Sequence changes in a nanobody directed at the peptide chaperone PqqD

The target was PqqD from Lysobacter, a small chaperone that binds the precursor peptide in the biosynthesis of the cofactor pyrroloquinoline quinone. The binder was a nanobody, a single antibody domain that meets its target mainly through three loops, CDR1, CDR2 and CDR3. Structures and outcomes alike were computed with a structural model, not measured, so the effects described here are plausible but untested, and whether any of these designs binds is unknown. Residues are numbered sequentially along each chain as shown.

The target sequence was: MATLTPSSVLRLASGVRLCRDVVRGQWVLLAPERVIELDDIAYEVLARLDGQGDINSLVALLSRDFQADPSQISDDVMELLDVLHGKQLLCK

The starting nanobody sequence was: EVQLQASGGGLVQAGGSLRLSCAASRSFFSLSTRGWYRQAPGKQRELVASIYGDGRTNYPDSVKGRFAISRDNAENTVYLQMNSLKPEDTAVYYCNTKDWFANEFWGQGTQVTVSS

Modelled complex:
């Protein structure tokens, strides 16, 4: 069940880190017993998770930084966060 | 499952123009990097245009100034405008996209043939 709402506040779960894989030249999400490759934009979303702002504020930051309409990116951002939250890689 | 449908290819005389489109069967994230590639017989597939989430574009010298990539996120569609076509542009043209986890998805190609 997706339990996230636009007012949810998220951070990386304990033991999960964003890292640069310098050999492959890409960002990864390191977790216990898992390495998850990230598209550059997925990295940009996750790098802005600070455990303080909600998803609405995250979308606003991304909209400003990428000069994109918040309505066009909000569903995409929610999809990414839902997937990672469902994998227990994010926590409230 | 996502499907990409490339269209707009055909036979055109040198100096002519074509506009390719690549529609997705469902929504992809709007900031994804999208690309067009081509492959001529006996050659390796090569990038001809990419568009980043922030709207920046990239082209190899062989097509710069003649090709233009654009995207319409509301329609889940990416376009390639090809102007001043040359016989060496003859190839099968493919579109791709990436998901959040850098998995690549490729459309079926559309043939472009430029006659002299």
């Amino acid at each position: 069940m997706a339990t996230l709402t636009p007012s949810s506040v998220l951070r990386l779960a304990s033991g999960v880190r964003l890292c640069r894989d310098v050999v492959r030249g890409q960002w990864v999400l390191l977790a216990p017993e898992r390495v998850i490759e990230l598209d550059d934009i997925a990295y940009e979303v996750l790098a802005r998770l600070d455990g303080q702002g909600d998803i609405n504020s995250l979308v606003a930051l991304l909209s400003r930084d990428f000069q994109a309409d918040p309505s066009q990116i909000s569903d995409d951002v929610m999809e990414l966060l839902d997937v990672l939250h469902g994998k227990q890689l994010l926590c409230k | 499952e996502v499907q990409l449908q490339a269209s707009g290819g055909g036979l055109v005389q040198a100096g002519g123009s074509l506009r390719l489109s690549c529609a997705a069967s469902r929504s992809f994230f709007s900031l994804s990097t999208r690309g067009w590639y081509r492959q001529a017989p006996g050659k390796q597939r090569e990038l001809v245009a990419s568009i980043y989430g922030d709207g920046r574009t990239n082209y190899p010298d062989s097509v710069k100034g003649r090709f233009a990539i654009s995207r319409d996120n509301a329609e889940n569609t990416v376009y390639l405008q090809m102007n001043s076509l040359k016989p060496e542009d003859t190839a099968v043209y493919y579109c791709n996209t990436k998901d959040w986890f850098a998995n690549e998805f490729w459309g079926q190609g559309t043939q472009v043939t430029v006659s002299s």

In the starting model, the nanobody sat over a greasy groove on the target, lined by I36, L38, I41, A42, V45, I73, V77, L80, V83 and L84 and edged by the acidic residues D39, D40 and D76. Two CDR3 residues reached furthest into it. F101 lay among I36, L38, L80, V83 and L84, while W100 covered I41, A42, V45, D76 and L80 and joined its backbone to that of D39 by a hydrogen bond. From CDR1, F29 rested against D76, S30 hydrogen-bonded to D76 through both backbone and side chain, and L31 lay against I41 and I73. Each step below was compared with the best design so far, the incumbent, which at the outset was this starting nanobody.

The first step paired S30F in CDR1 with F101H in CDR3. S30 held D76 by its two hydrogen bonds, and F101 filled the pocket between I36 and L84. Binding to the target under S30F + F101H was predicted to be severely impaired, and the incumbent stayed. The model gave no settled placement for either new residue. Histidine is more polar than phenylalanine and probably suited the greasy pocket less well, but the two substitutions were not separated.

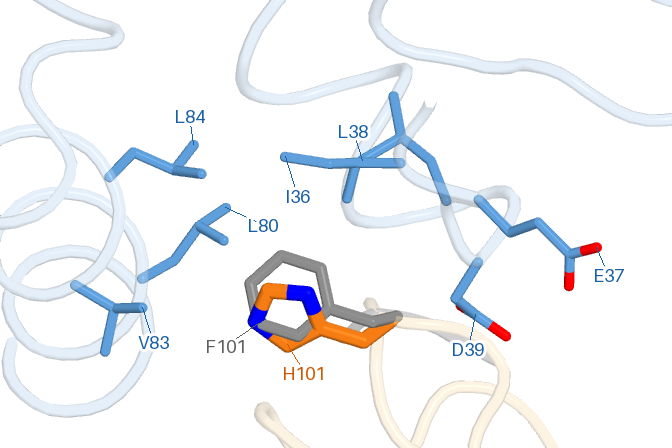
Close-up of F101H laid onto the earlier design's pose, with the old side chain in gray, the new one in orange and target residues I36, E37, L38, D39, L80, V83 and L84 in blue. Each close-up shows one of several predicted models, with close polar atoms joined by dashes; the description keeps to bonds found in a majority of the models.

The second step was F101G alone, at the same pocket of I36, L38, L80, V83 and L84. Its predicted effect was strongly unfavorable for binding, and the incumbent was retained. No reliable position could be assigned to G101. Glycine has no side chain to bury, so the likely reason is that the pocket was left empty.

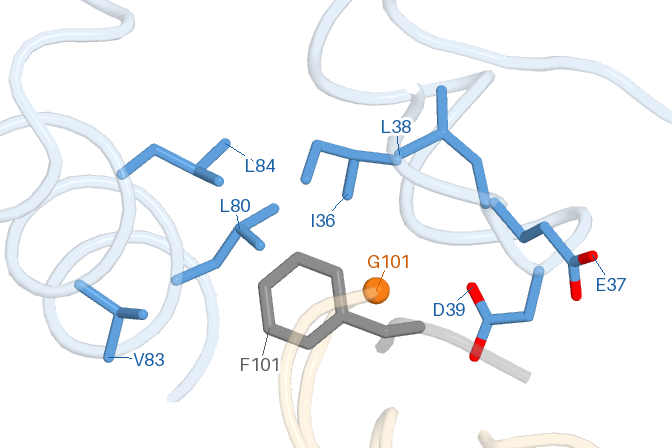
Close-up of F101G, with target residues I36, E37, L38, D39, L80, V83 and L84 drawn.

The third step, W100I, replaced the tryptophan that lay across I41, A42, V45, D76 and L80 and shared a backbone hydrogen bond with D39. For W100I against the target, the prediction was heavily unfavorable, so the substitution was dropped. The model did not place I100 dependably. Isoleucine is greasy but much smaller than tryptophan and not aromatic, and the loss of that broad surface may have mattered.

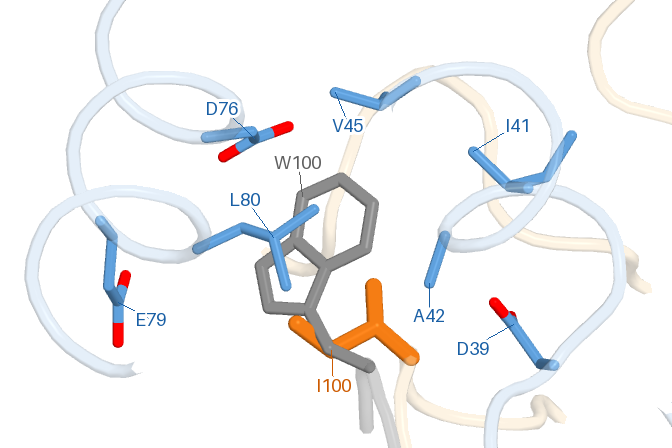
Close-up of W100I, with target residues D39, I41, A42, V45, D76, E79 and L80 drawn.

The fourth step returned to W100, this time as W100N, joined by K98R. K98, also in CDR3, made only slight contact with the target's D39. The predicted direction of binding under K98R + W100N was upward, and both substitutions were carried into a new incumbent. R98 kept the slight contact with D39. N100 kept the backbone hydrogen bond to D39, added a second hydrogen bond to that residue, and retained only L80 from the tryptophan's greasy contacts, while F29 now also reached V45 and V77. A small polar side chain beside an acidic residue is a reasonable explanation, though the step did not show how much either substitution contributed.

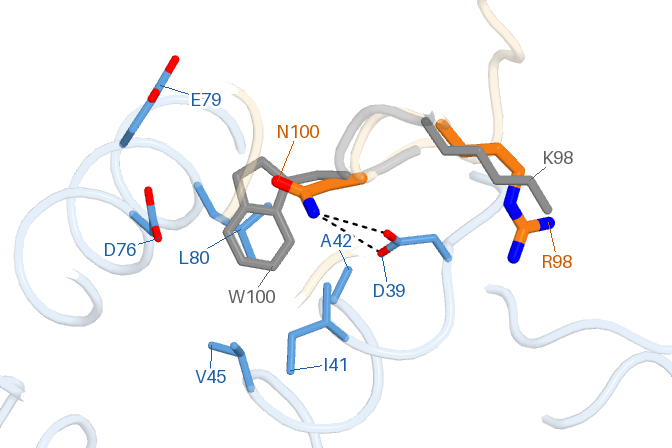
Close-up of W100N and K98R, with target residues D39, I41, A42, V45, D76, E79 and L80 drawn.

The fifth step, G55R, lay in CDR2, where G55 had no steady contact with the target. The G55R variant was predicted to bind tighter than the incumbent and replaced it. R55 came lightly against the target's F66 and Q67, and L31 gained contact with A68. The long arginine probably helped by reaching a part of the target that glycine could not.

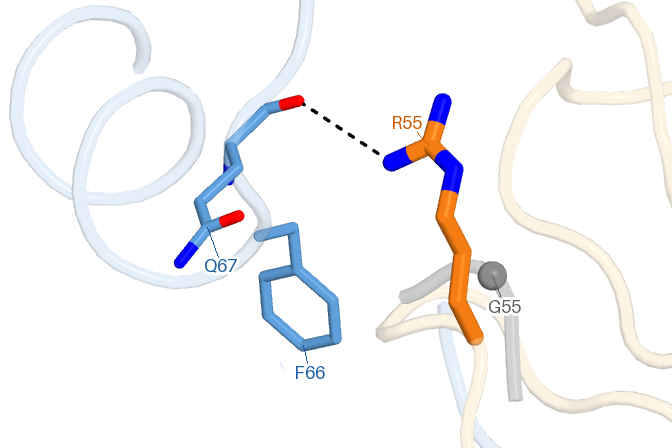
Close-up of G55R, with target residues F66 and Q67 drawn.

The sixth step combined F28Y and T33V, both in CDR1. F28 only grazed D76, and T33 only grazed D40. Binding to the target under F28Y + T33V was predicted to be severely impaired, and the incumbent was kept. Neither new residue was placed with confidence. The earlier contacts were too slight to explain so large a loss, and the pair could not be untangled.

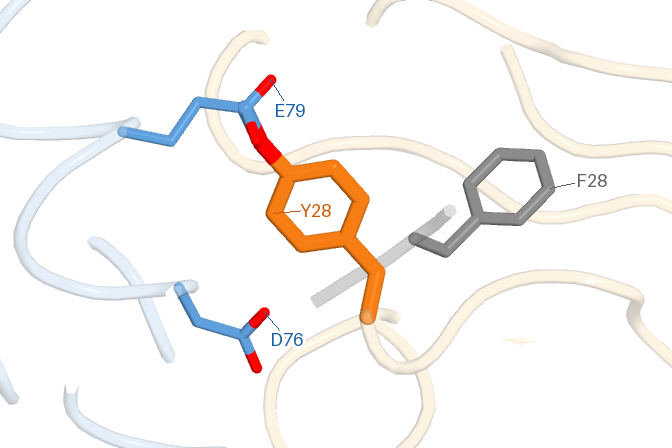
Close-up of F28Y, with target residues D76 and E79 drawn.

The seventh step was S30G, at the CDR1 serine whose backbone and side chain both hydrogen-bonded to D76. Its predicted effect was strongly unfavorable for binding, and the serine stayed. The model offered no trustworthy position for G30. Glycine cannot make a side-chain hydrogen bond, so losing that link to D76 is one probable cause.

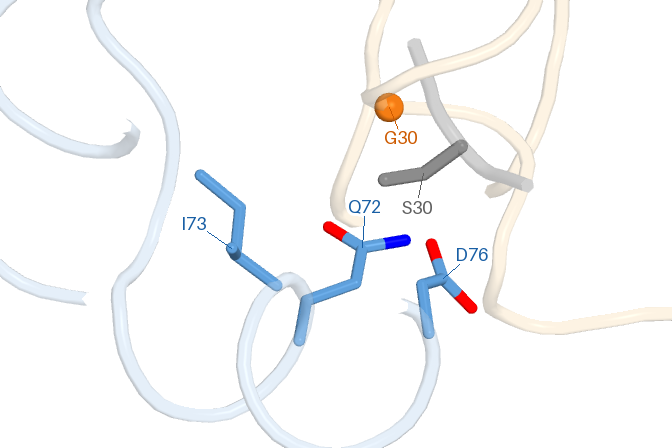
Close-up of S30G, with target residues Q72, I73 and D76 drawn.

The eighth step joined L31F in CDR1 to G53E in CDR2. L31 by then lay among I41, F66, A68 and I73, and G53 made a glancing contact with F66. For L31F + G53E against the target, the prediction was heavily unfavorable, and neither substitution was kept. Both new residues lacked a settled placement. Phenylalanine may have been too bulky for the leucine's site, but glutamate also brought a negative charge, and this step alone could not divide the blame.

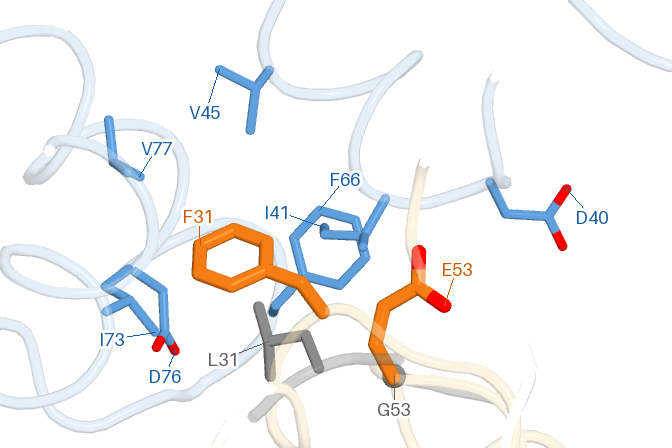
Close-up of L31F and G53E laid onto the earlier design's pose, with target residues D40, I41, V45, F66, I73, D76 and V77 drawn.

The ninth step tested L31F by itself, against the same four residues, I41, F66, A68 and I73. The predicted direction of binding was sharply downward, and L31 remained. Once more, F31 had no dependable position. The substitution was therefore enough on its own to bring a large predicted loss, most simply because the aromatic ring is larger than the leucine side chain. The separate effect of G53E stayed unknown.

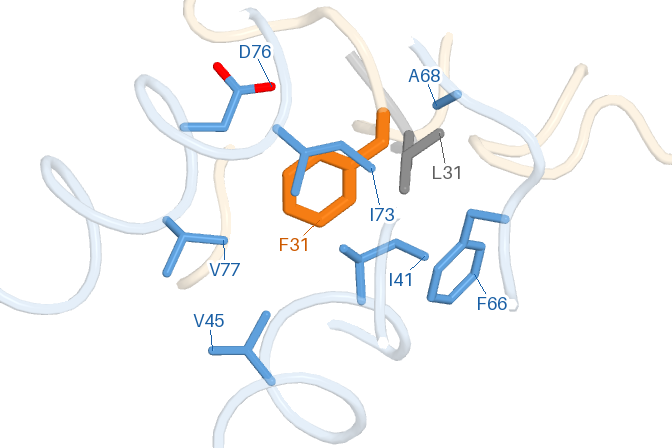
Close-up of L31F, with target residues I41, V45, F66, A68, I73, D76 and V77 drawn.

The tenth step changed two CDR3 residues of the incumbent, R98F and N100L. R98 lightly touched Q26 and D39, while N100 held D39 by backbone and side-chain hydrogen bonds and lay against A42 and L80. The R98F + N100L variant was predicted to bind far weaker than the incumbent, which stayed in place. L100 kept the backbone bond to D39 and the contacts with A42 and L80, F98 kept only its touch on D39, and F29 lost V45. Together the substitutions removed a positive charge and a polar group near acidic D39, which may account for the loss, although their shares were not separated.

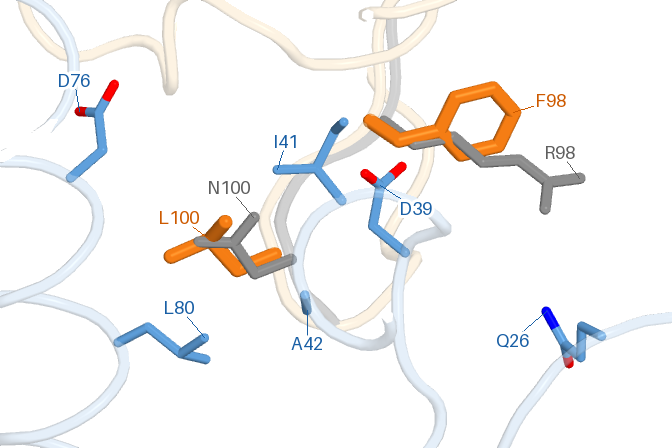
Close-up of N100L and R98F, with target residues Q26, D39, I41, A42, D76 and L80 drawn.

The eleventh step was D99Q, in CDR3, where D99 made only a faint contact with the target's D39. Binding to the target under D99Q was predicted to be severely impaired, and D99 was retained. Q99 could not be placed reliably. So faint a contact does not explain a loss of this size.

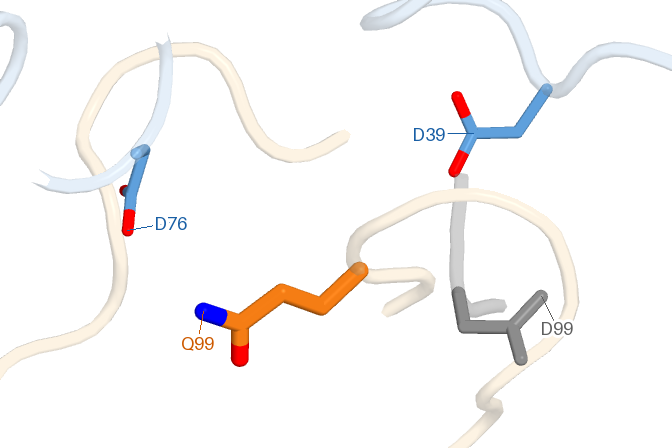
Close-up of D99Q, with target residues D39 and D76 drawn.

The twelfth step, N100Y, put an aromatic residue where N100 bonded to D39 and rested on A42 and L80. Its predicted effect was unfavorable for binding, plainly though not drastically, and N100 stayed. Y100 kept the backbone bond to D39, touched I41, A42, D76 and L80, and hydrogen-bonded to the backbone of D76. T33 gained a hydrogen bond to D39, R56 a salt bridge with D40, and F101 a contact with L38. Against this, the side-chain bond from position 100 to D39 was gone, and F29 lost I41, V45 and V77. The displacement of F29 by the larger side chain may have outweighed the gains.

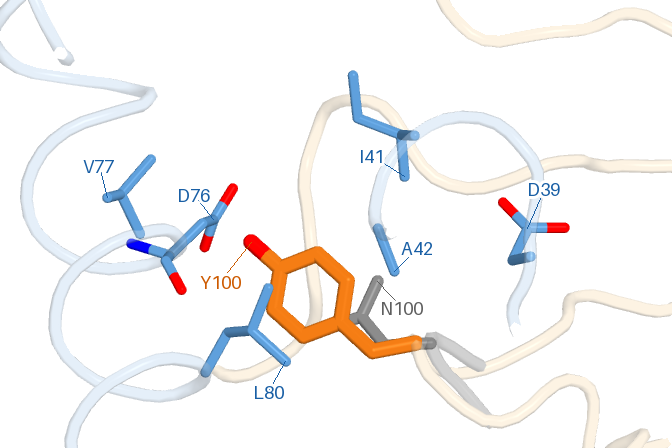
Close-up of N100Y, with target residues D39, I41, A42, D76, V77 and L80 drawn.

The thirteenth step, N100W, restored the original tryptophan in place of the asparagine that bonded to D39 and met A42 and L80, with R98 and R55 still present. For N100W against the target, the prediction was unfavorable, again by a plain margin, and the incumbent held. W100 kept the backbone bond to D39 and spread over I41, A42, V45, D76 and L80, and F101 gained L38, but F29 lost V45. Here the comparison isolated position 100: asparagine was preferred to tryptophan despite touching less. Its polar side chain beside D39 is the likeliest reason.

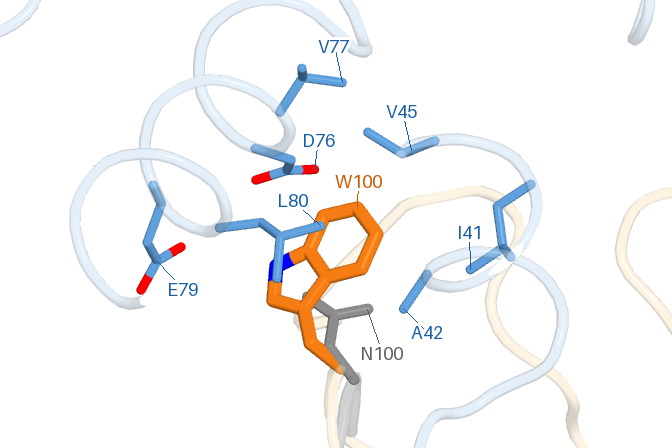
Close-up of N100W, with target residues I41, A42, V45, D76, V77, E79 and L80 drawn.

The fourteenth step was D99S, at the same CDR3 aspartate with its faint contact to D39. The predicted direction of binding was sharply downward, and the aspartate remained. S99 had no settled placement. Serine, like glutamine, lacks the negative charge of aspartate, but the contacts with the target do not show why that charge should matter.

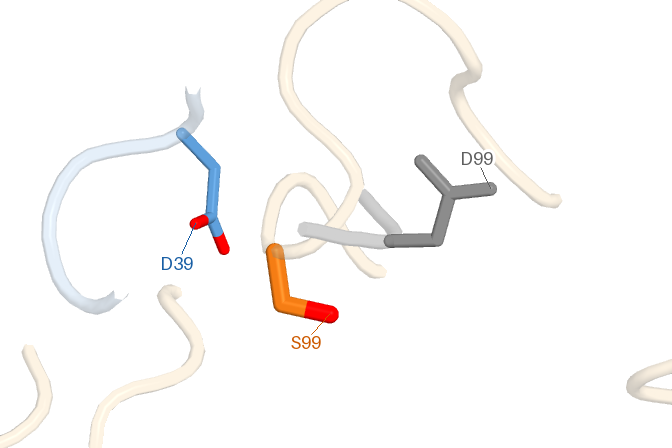
Close-up of D99S laid onto the earlier design's pose, with target residue D39 drawn.

The fifteenth step, A102M, enlarged a small CDR3 residue that lay against the target's E37. The A102M variant was predicted to bind far weaker than the incumbent, which was unchanged. M102 reached E37, L38 and D39, N100 gained contact with the side of D39, and F101 gained L38, while L31 lost A68. More contact thus came with a worse prediction, perhaps because the longer side chain was too large for the space beside E37.

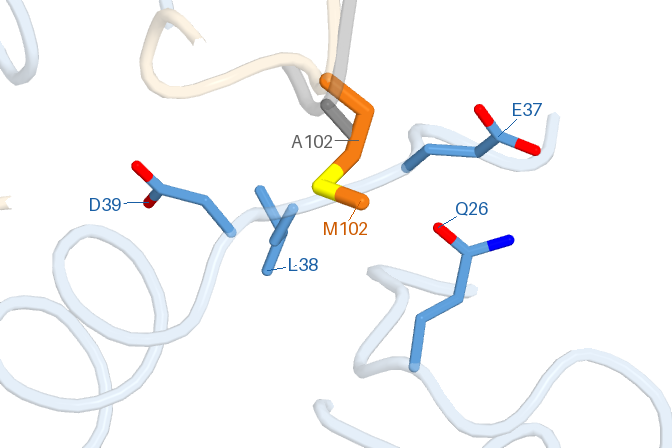
Close-up of A102M, with target residues Q26, E37, L38 and D39 drawn.

The sixteenth step combined D54F in CDR2 with F101M in CDR3. D54 lay against F66, and F101 occupied the pocket of I36, L80, V83 and L84. Binding to the target under D54F + F101M was predicted to be severely impaired, and both original residues stayed. Neither replacement was positioned with confidence. Methionine is greasy but lacks an aromatic ring, which may have left the pocket less well filled, yet D54F could have contributed as much.

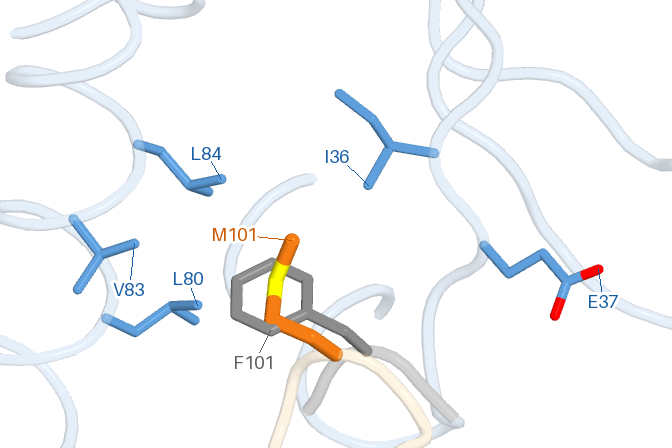
Close-up of F101M, with target residues I36, E37, L80, V83 and L84 drawn.

The seventeenth step was S30N, again at the serine bonded to D76 by backbone and side chain. Its predicted effect was strongly unfavorable for binding, and S30 was kept. The model found no firm position for N30. Asparagine can also form hydrogen bonds, so polarity alone was evidently not sufficient, and the contacts do not explain the rest.

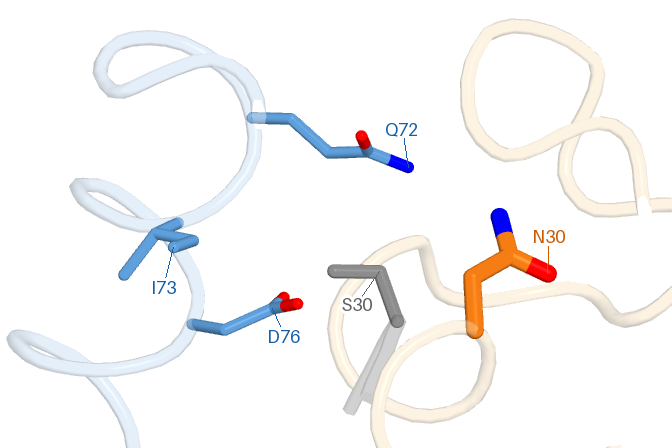
Close-up of S30N, with target residues Q72, I73 and D76 drawn.

The eighteenth step, S30R, placed a long, positively charged side chain at that same position, where serine had held D76 twice. For S30R against the target, the prediction was favorable, and the variant became the incumbent. R30 kept the backbone hydrogen bond to D76, while its side chain lay along Q72 and hydrogen-bonded to that residue's backbone. The side-chain bond from N100 to D39 was lost. The arginine's greater reach, with a positive charge near acidic D76, probably compensated.

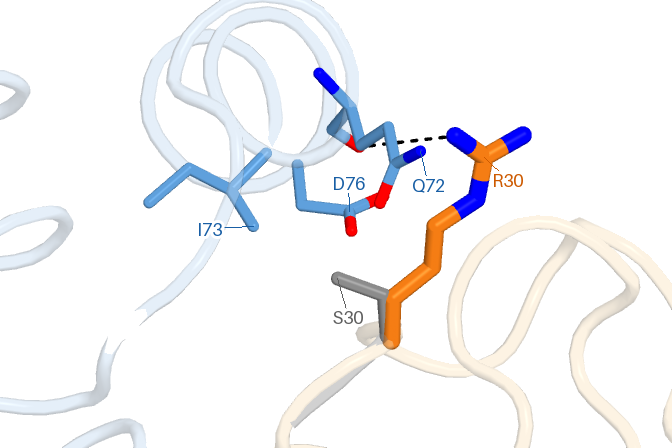
Close-up of S30R, with target residues Q72, I73 and D76 drawn.

The nineteenth step, F101K, put a charged residue into the pocket of I36, L80, V83 and L84. The predicted direction of binding was sharply downward, and F101 stayed. K101 had no reliable placement. A positive charge is costly to bury among greasy side chains, which is the probable reason.

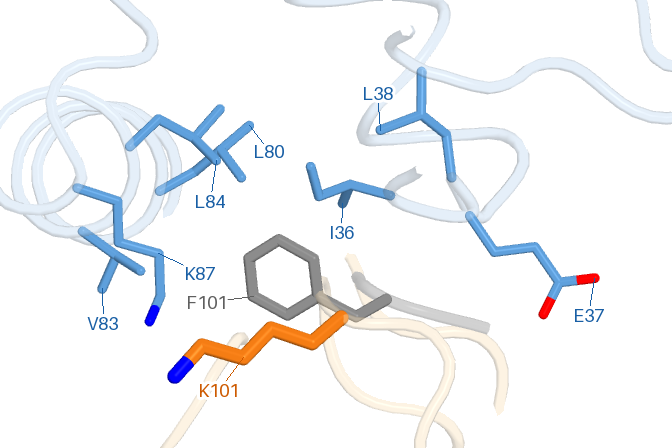
Close-up of F101K, with target residues I36, E37, L38, L80, V83, L84 and K87 drawn.

The best design overall was therefore the incumbent from the S30R step, which carried S30R, G55R, K98R and W100N. It was predicted to bind far better than the starting nanobody. In its model, R55 hydrogen-bonded to the backbone of Q67, T33 to D40, and F29 lay among I41, V45, I73, D76 and V77.

The final nanobody sequence was: EVQLQASGGGLVQAGGSLRLSCAASRSFFRLSTRGWYRQAPGKQRELVASIYGDRRTNYPDSVKGRFAISRDNAENTVYLQMNSLKPEDTAVYYCNTRDNFANEFWGQGTQVTVSS

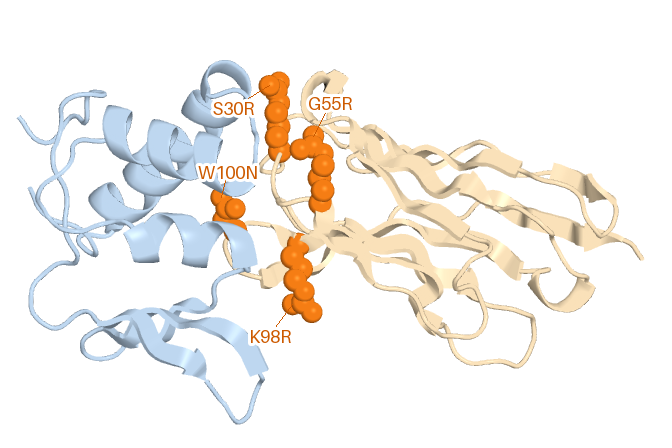
The whole final complex, with the target in pale blue, the binder in pale orange and the side chains that differ from the start as orange spheres.

Taken together, the predictions favored a binder that fills the greasy groove precisely and places polar or positively charged groups along its acidic edge. Position 101 called for phenylalanine: glycine and lysine each brought a large predicted loss alone, as did histidine and methionine in combination with other substitutions. Position 31 favored leucine over the bulkier phenylalanine, and position 102 favored a small alanine over methionine. At position 100, asparagine was preferred to tyrosine and tryptophan, even though both touched more of the target; isoleucine in the starting design, and leucine alongside R98F, also fared badly. Its side-chain bond to D39 was absent from the final model, so that bond cannot be the whole explanation.

Around the rim, arginine was favored at position 30, near Q72 and D76, where glycine and asparagine did poorly, and at position 55, near F66 and Q67. Arginine at position 98 was compatible with the best design, but its own contribution was never isolated. D99 was best left as aspartate, for reasons the contacts do not reveal. The predictions advise against emptying or charging the F101 pocket, against enlarging residues that already fit, and against taking a greater number of contacts as a sign of a better binder.